User: The target is a nucleotidyltransferase domain protein from Lachnospiraceae: MQTFANTGIKTEVIDEIISFAKKHDIHCVILFGSRARGDFKRTSDIDIAASGGDFDRFALDVDEETSTLLEFDIVDLDRDMQDALRESIRREGKILFEKV

The starting nanobody is: DVQLVESGGGLVQPGGSLRLSCAASGFTLSDYRTGWFRQAPGKEREFIGAITSLFAKTYYEVSEKGRFTISRDNSKNTLYLQMNSLRPEDTAVYYCAAWKKRRYRPREEYWGQGTLVTVSS

The predicted pose of the binder on its target:
Amino acid sequence: MQTFANTGIKTEVIDEIISFAKKHDIHCVILFGSRARGDFKRTSDIDIAASGGDFDRFALDVDEETSTLLEFDIVDLDRDMQDALRESIRREGKILFEKV
Amino acid sequence: DVQLVESGGGLVQPGGSLRLSCAASGFTLSDYRTGWFRQAPGKEREFIGAITSLFAKTYYEVSEKGRFTISRDNSKNTLYLQMNSLRPEDTAVYYCAAWKKRRYRPREEYWGQGTLVTVSS
């Protein structure tokens, strides 16, 4: 499956995000934005959305404990957001992690 | 009151080793991502590697793979860079830095003044 090959994100970093999602009982993590679309620049942020679990602790671990200089934009799917943003995530998102 | 001070730079022959230290005062290093950068004359500053805050996971720029090792001693509030198999192209001013990601606004970022490493016969 090539869903992550054209994101410019190191496999190690993806694995770290998934590990933190499991640690904090997150149900779903979705990559969106330029890295999901494939039109990212080398310095583009990593935009992810997450649902369930302890979002705040997940976000803290991803921000401070992942092996990258890249910045994250981490949004909570379980909180209110603009309809346009939610639709964009639905349309262009790539699932990095989903709890079975 | 916040200060990062690098030491350990100097002249070393090709193939040699150096250990750089970065002592922090006025804040706790382990509350931050910390790492090393370098800048050769006429070039842009480049990232060497870093250590994460709580779990102390190290990561490196691919080109420095295997020659450089970062460690942090929390009891001494000091960051280290062990450099082995040094080459003339490693000649640069080496800076330590401490920072937090953008989620904490404004982004906190502290830099040392640098220590010169010269690799030459």

Reply: Every structure and every effect on binding here is a computational prediction, not a measurement.

User: What happens with asparagine in place of both Arg33 and Arg102 in the nanobody?

Reply: The mutant is less likely to bind, by the model, so the start remains the incumbent. Arg33 in CDR1 hydrogen-bonds to the backbone of target Asp63, Thr66 and Thr68, while Arg102 in CDR3 has no stable partner. The mutant cannot be placed reliably, and neither replacement can be blamed alone.

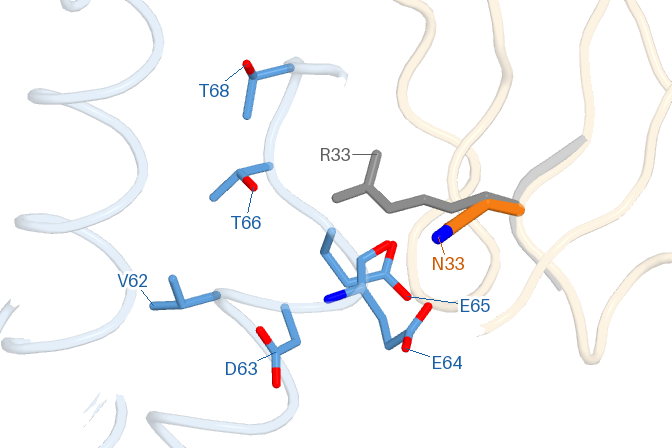
Asparagine (orange) in place of Arg33 (gray), overlaid on the starting pose near target Asp63, Thr66 and Thr68 (blue). Throughout, dashed lines are the polar contacts of just the one model drawn; the discussion ignores those that don't recur across predictions.

User: And arginine in place of Lys57, with proline in place of Tyr59?

Reply: That comes out behind in the prediction. In CDR2, Lys57 forms salt bridges with target Glu12 and Glu16, and Tyr59 lies against target Ser67 and Thr68. Proline may distort the backbone, but the new contacts are uncertain.

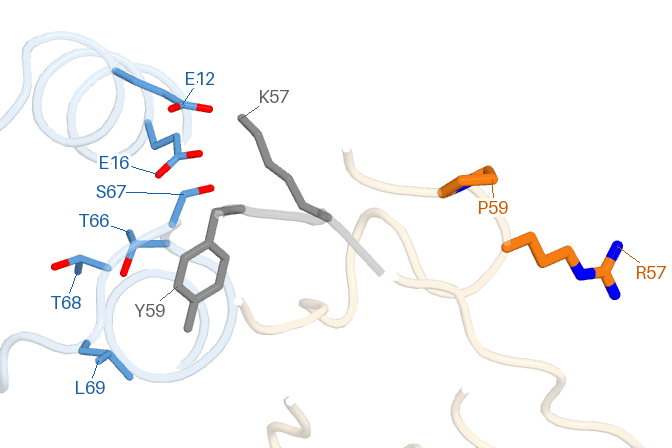
Arg57 and Pro59 overlaid on the starting pose, near target Glu12, Glu16 and Ser67.

User: What about arginine in place of Leu54?

Reply: It is expected to enhance affinity, and this mutant becomes the incumbent. Leucine offers only a backbone hydrogen bond to target Glu65. Arginine keeps that, rests against target Leu60 and Glu65, and adds salt bridges to Asp61 and Glu64. A long, positive side chain seems to suit this acidic helix.

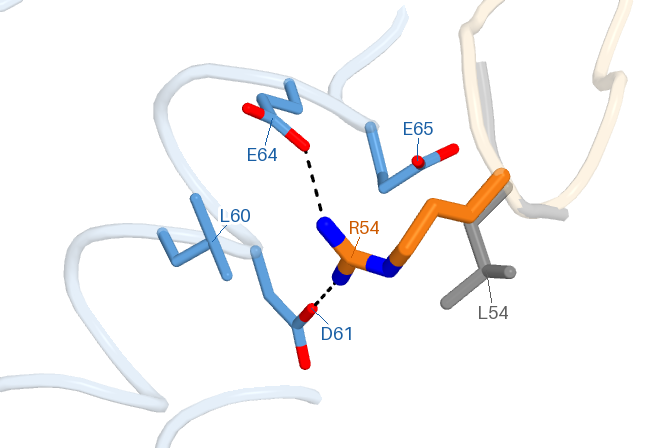
Arginine in place of Leu54, beside target Leu60, Asp61, Glu64 and Glu65.

User: Tyrosine in place of Ser53, with asparagine in place of Arg103?

Reply: The pair is far inferior by the score. In the incumbent, Ser53 hydrogen-bonds to target Glu65 and Arg103 pairs with target Asp63. Crowding or lost charge could be responsible, but the mutant has no dependable placement to judge from.

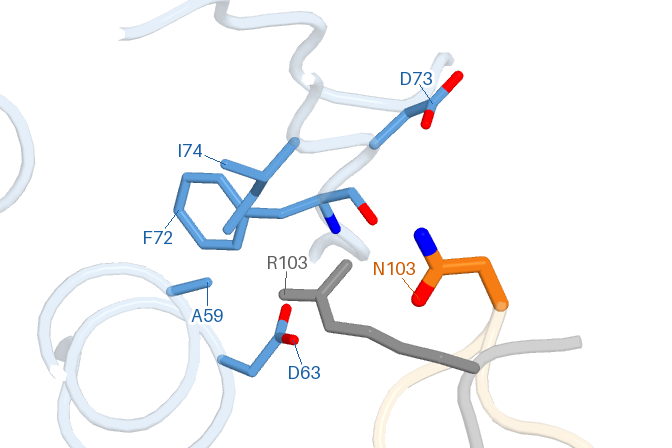
Asparagine in place of Arg103, overlaid on the earlier pose near target Ala59 and Asp63.

User: How about arginine in place of Lys101 and lysine in place of Arg103?

Reply: This CDR3 swap is expected to reduce affinity. Arg101 gains hydrogen bonds to the target backbone, but Lys103 loses the salt bridge and only grazes target Ala59 and Asp63. The nanobody's Arg33 also loses its bond to target Thr68. Preserving charge is apparently not enough.

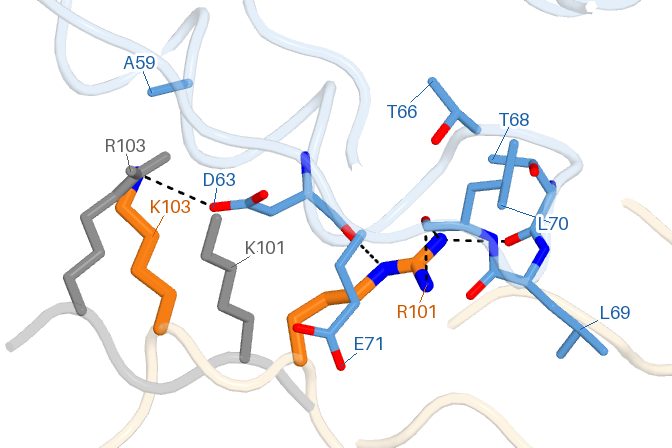
Arg101 and Lys103 as replacements, near target Ala59, Asp63 and Thr68.

User: Lysine in place of Arg33, with arginine in place of Lys100?

Reply: This comes out ahead in the prediction, and both replacements carry forward. Lys33 keeps the hydrogen bonds to target Thr66 and Thr68, while position 100 still only brushes target Glu64. The nanobody's Ser53 gains backbone hydrogen bonds with target Glu64 and Glu65, suggesting a closer CDR2 fit, although Arg103 loses its bridge to target Asp63.

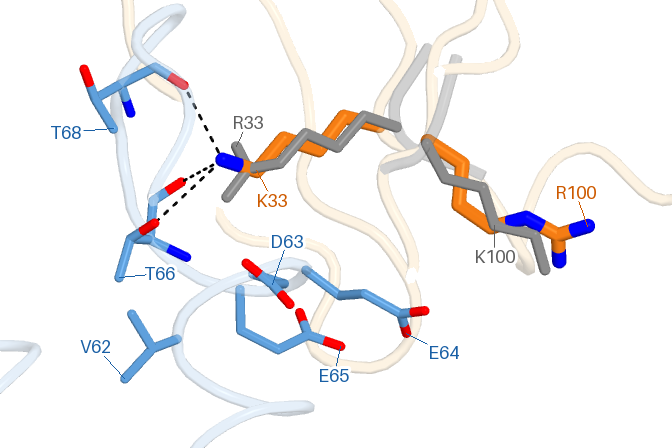
Lys33 and Arg100 as replacements, near target Glu64, Thr66 and Thr68.

User: And tyrosine in place of Lys33?

Reply: Binding becomes far less likely, by the model. The mutant's position is unresolved, but a rigid ring probably cannot reach the target's backbone carbonyls as flexible lysine does.

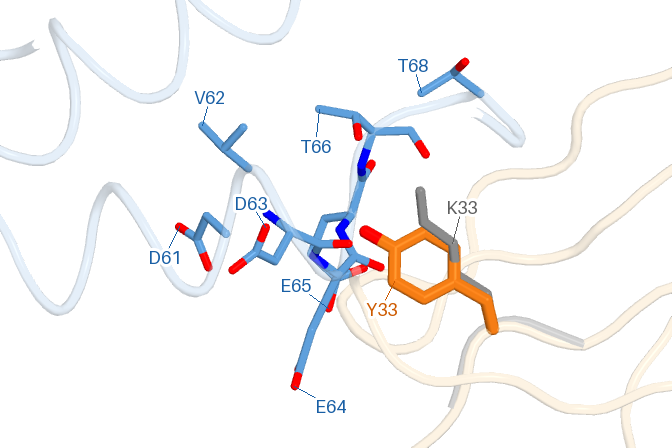
Tyrosine in place of Lys33, overlaid on the earlier pose near target Glu64, Thr66 and Thr68.

User: What does threonine in place of Phe55 do?

Reply: It comes out about level in the prediction, so the incumbent stays. The CDR2 ring's contacts with target Phe20 and Asp61 disappear, but threonine adds a side-chain hydrogen bond to target Glu65, which may compensate.

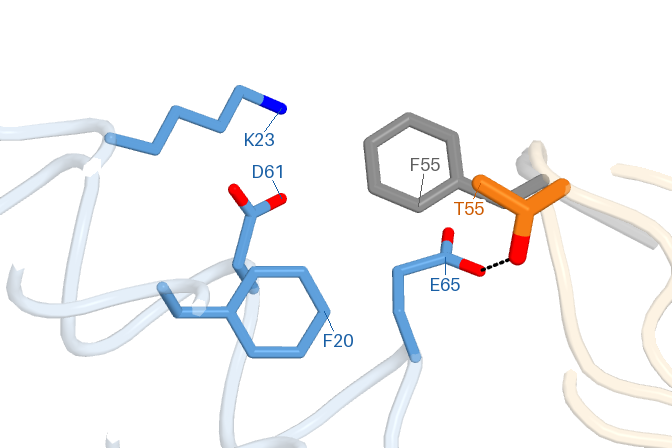
Threonine in place of Phe55, near target Phe20, Asp61 and Glu65.

User: Serine in place of Lys57?

Reply: That is expected to reduce affinity sharply. The salt bridges to target Glu12 and Glu16 vanish, and short, neutral serine finds no lasting partner. This acidic patch appears to need a positive charge with reach.

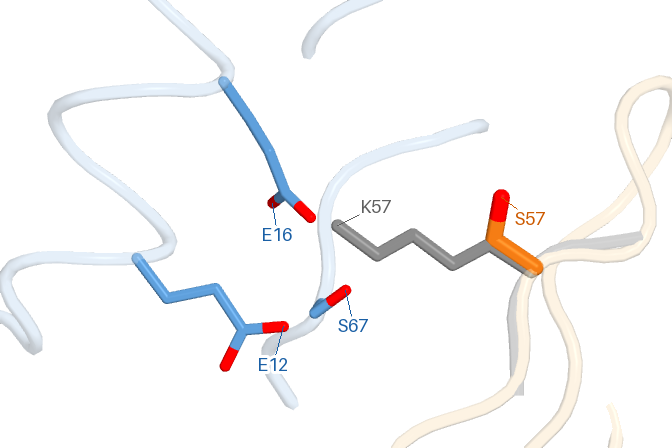
Serine in place of Lys57, with target Glu12, Glu16 and Ser67.

User: Glutamate in place of Arg103?

Reply: The mutant is inferior by the score. In this incumbent, Arg103 leans on the target's own Phe55 and pairs with its Asp56. Glutamate holds neither, plausibly repelled by the acidic surface, and neighboring Arg102 lets go of target Leu60 and Glu64.

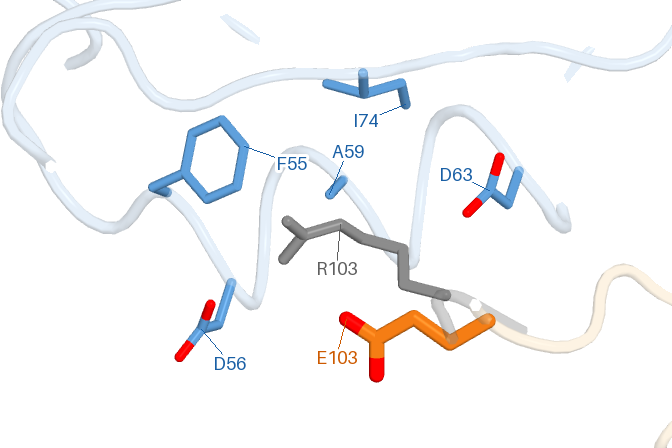
Glutamate in place of Arg103, with target Phe55, Asp56 and Asp63.

User: What about asparagine in place of the nanobody's Phe55?

Reply: It falls far behind in the prediction. Like threonine, asparagine keeps the backbone bond to target Glu65 and loses target Phe20 and Asp61. It lacks threonine's extra hydrogen bond, however, which may explain the difference.

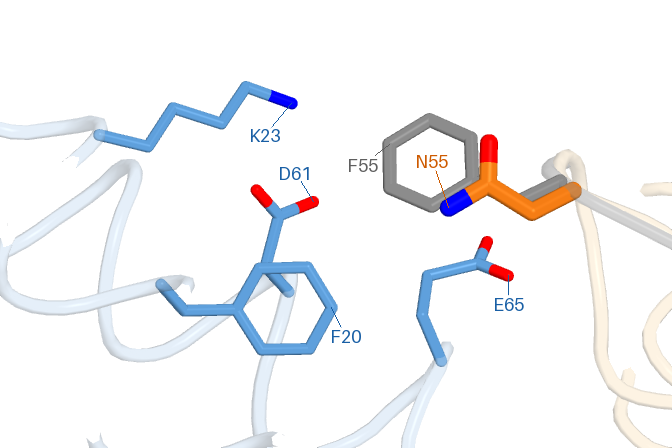
Asparagine in place of Phe55, near target Phe20, Asp61 and Glu65.

User: Tryptophan in place of Tyr59?

Reply: This mutant is far more likely to bind, by the model, and takes over as incumbent. Tryptophan covers target Ser67 and Thr68 as tyrosine does, while giving up the hydrogen bond to the Thr68 backbone. Its broader ring may fit this loop better, though the contacts alone do not explain the gain.

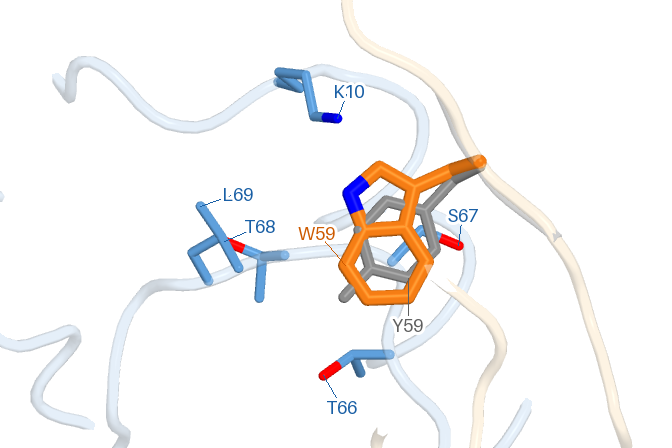
Tryptophan in place of Tyr59, beside target Ser67 and Thr68.

User: Glycine in place of Ala56?

Reply: Predicted affinity is essentially unchanged, and alanine stays. Either residue at this CDR2 position only skims target Glu65, so the methyl group seems to matter little.

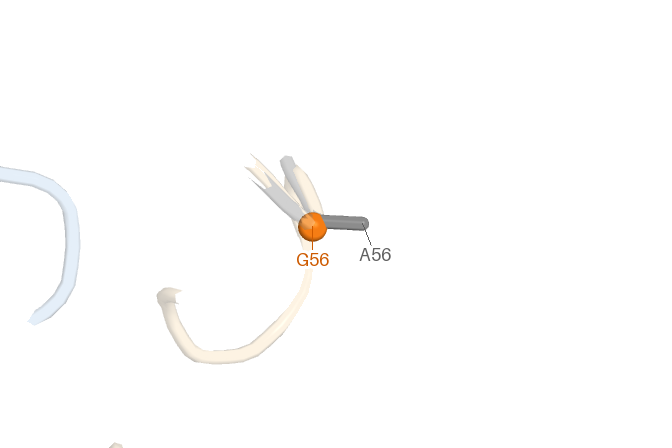
Glycine in place of Ala56, with no target residue near enough to draw.

User: Tyrosine in place of Phe55?

Reply: The two are about even by the score, so phenylalanine remains. Tyrosine preserves the ring contacts and adds hydrogen bonds to target Lys23 and Asp61. These may merely repay the cost of taking its hydroxyl out of water.

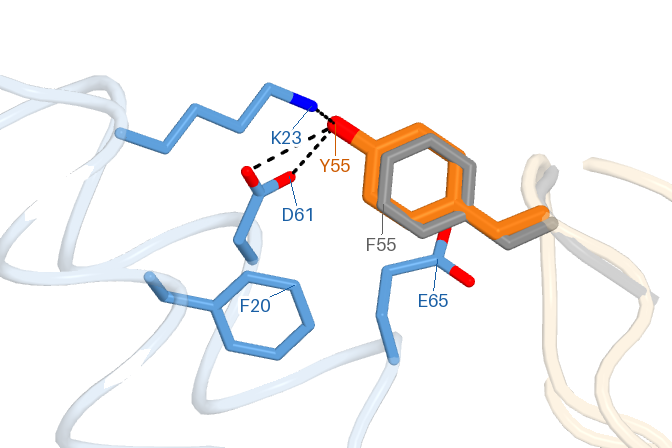
Tyrosine in place of Phe55, near target Phe20, Lys23 and Asp61.

User: Glycine in place of Arg100, with serine in place of Arg107?

Reply: Together they are expected to reduce affinity greatly. Arg107's salt bridge to target Glu71 gives way to a hydrogen bond, and position 100 loses its faint contact with target Glu64. The nanobody's Phe55 also leaves target Phe20 and Asp61, so the effect seems to spread beyond CDR3. Each replacement's share is unknown.

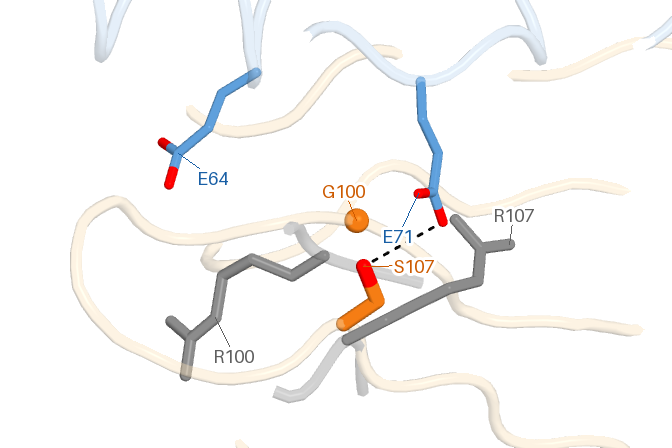
Gly100 and Ser107 as replacements, with target Glu64 and Glu71.

User: Asparagine in place of Trp59?

Reply: It is far inferior by the score, with no trustworthy bound arrangement. A small polar side chain probably cannot cover target Ser67 and Thr68 as the ring does.

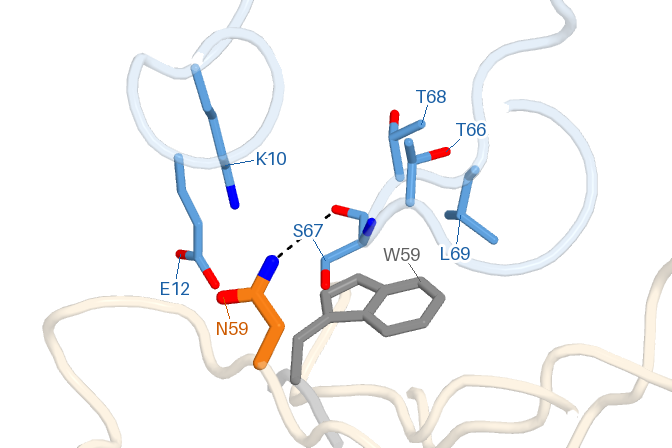
Asparagine in place of Trp59, overlaid on the earlier pose near target Ser67 and Thr68.

User: What about arginine back in place of Lys33?

Reply: That comes out behind in the prediction, so lysine stays. Both residues reach the backbone of target Asp63, Thr66 and Thr68 here, but arginine lacks lysine's additional hydrogen bond to Thr66. With Arg100 unchanged, this comparison supports a benefit from Lys33 itself.

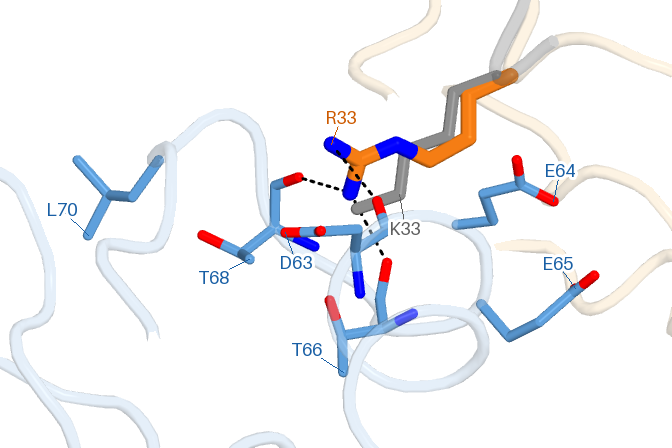
Arginine in place of Lys33, near target Asp63, Thr66 and Thr68.

User: And threonine in place of Trp59?

Reply: By the model, it is much less likely to bind, and its placement is uncertain. As with asparagine, losing the aromatic surface against target Ser67 and Thr68 is the likely cause.

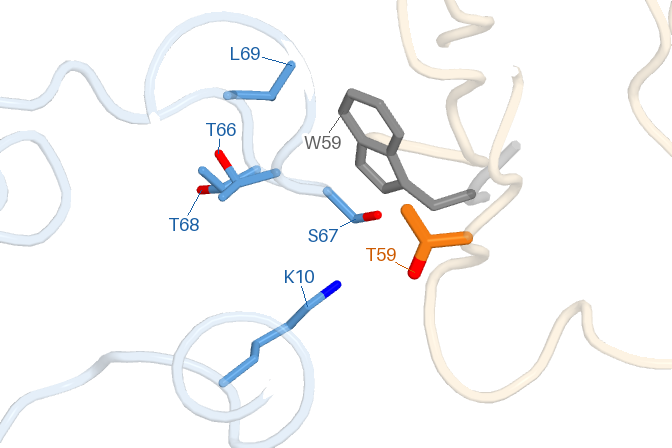
Threonine in place of Trp59, overlaid on the earlier pose near target Ser67 and Thr68.

User: Which design is best overall?

Reply: The incumbent carrying Lys33, Arg54, Trp59 and Arg100 comes out far ahead of the start, with a confidently predicted interface: DVQLVESGGGLVQPGGSLRLSCAASGFTLSDYKTGWFRQAPGKEREFIGAITSRFAKTWYEVSEKGRFTISRDNSKNTLYLQMNSLRPEDTAVYYCAAWRKRRYRPREEYWGQGTLVTVSS

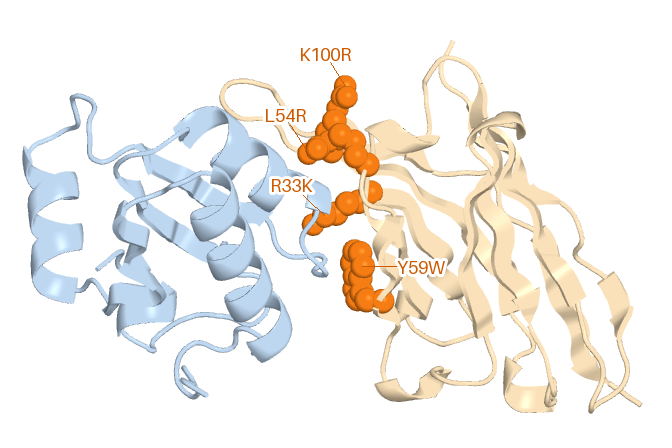
The final complex, with the target pale blue, the nanobody pale orange and the replaced side chains as orange spheres.

User: What does this target want from a binder?

Reply: The predictions favor long, positive side chains facing the target's acids: Arg54 at the helix bearing Asp61, Glu64 and Glu65, Lys57 at Glu12 and Glu16, and probably Arg107 at Glu71. They also favor keeping Arg103.

Against the target loop from Thr66 to Leu69, they prefer lysine at 33 for hydrogen bonding and a large aromatic at 59, with the nanobody's Phe37, Phe47 and Trp99 gathered around target Leu69. Position 55 accepts phenylalanine, tyrosine or threonine.

They argue against tyrosine at 33, asparagine at 55, a short neutral residue at 57, small side chains at 59 and negative charge at 103. Extra hydrogen bonds alone do not guarantee better predicted binding.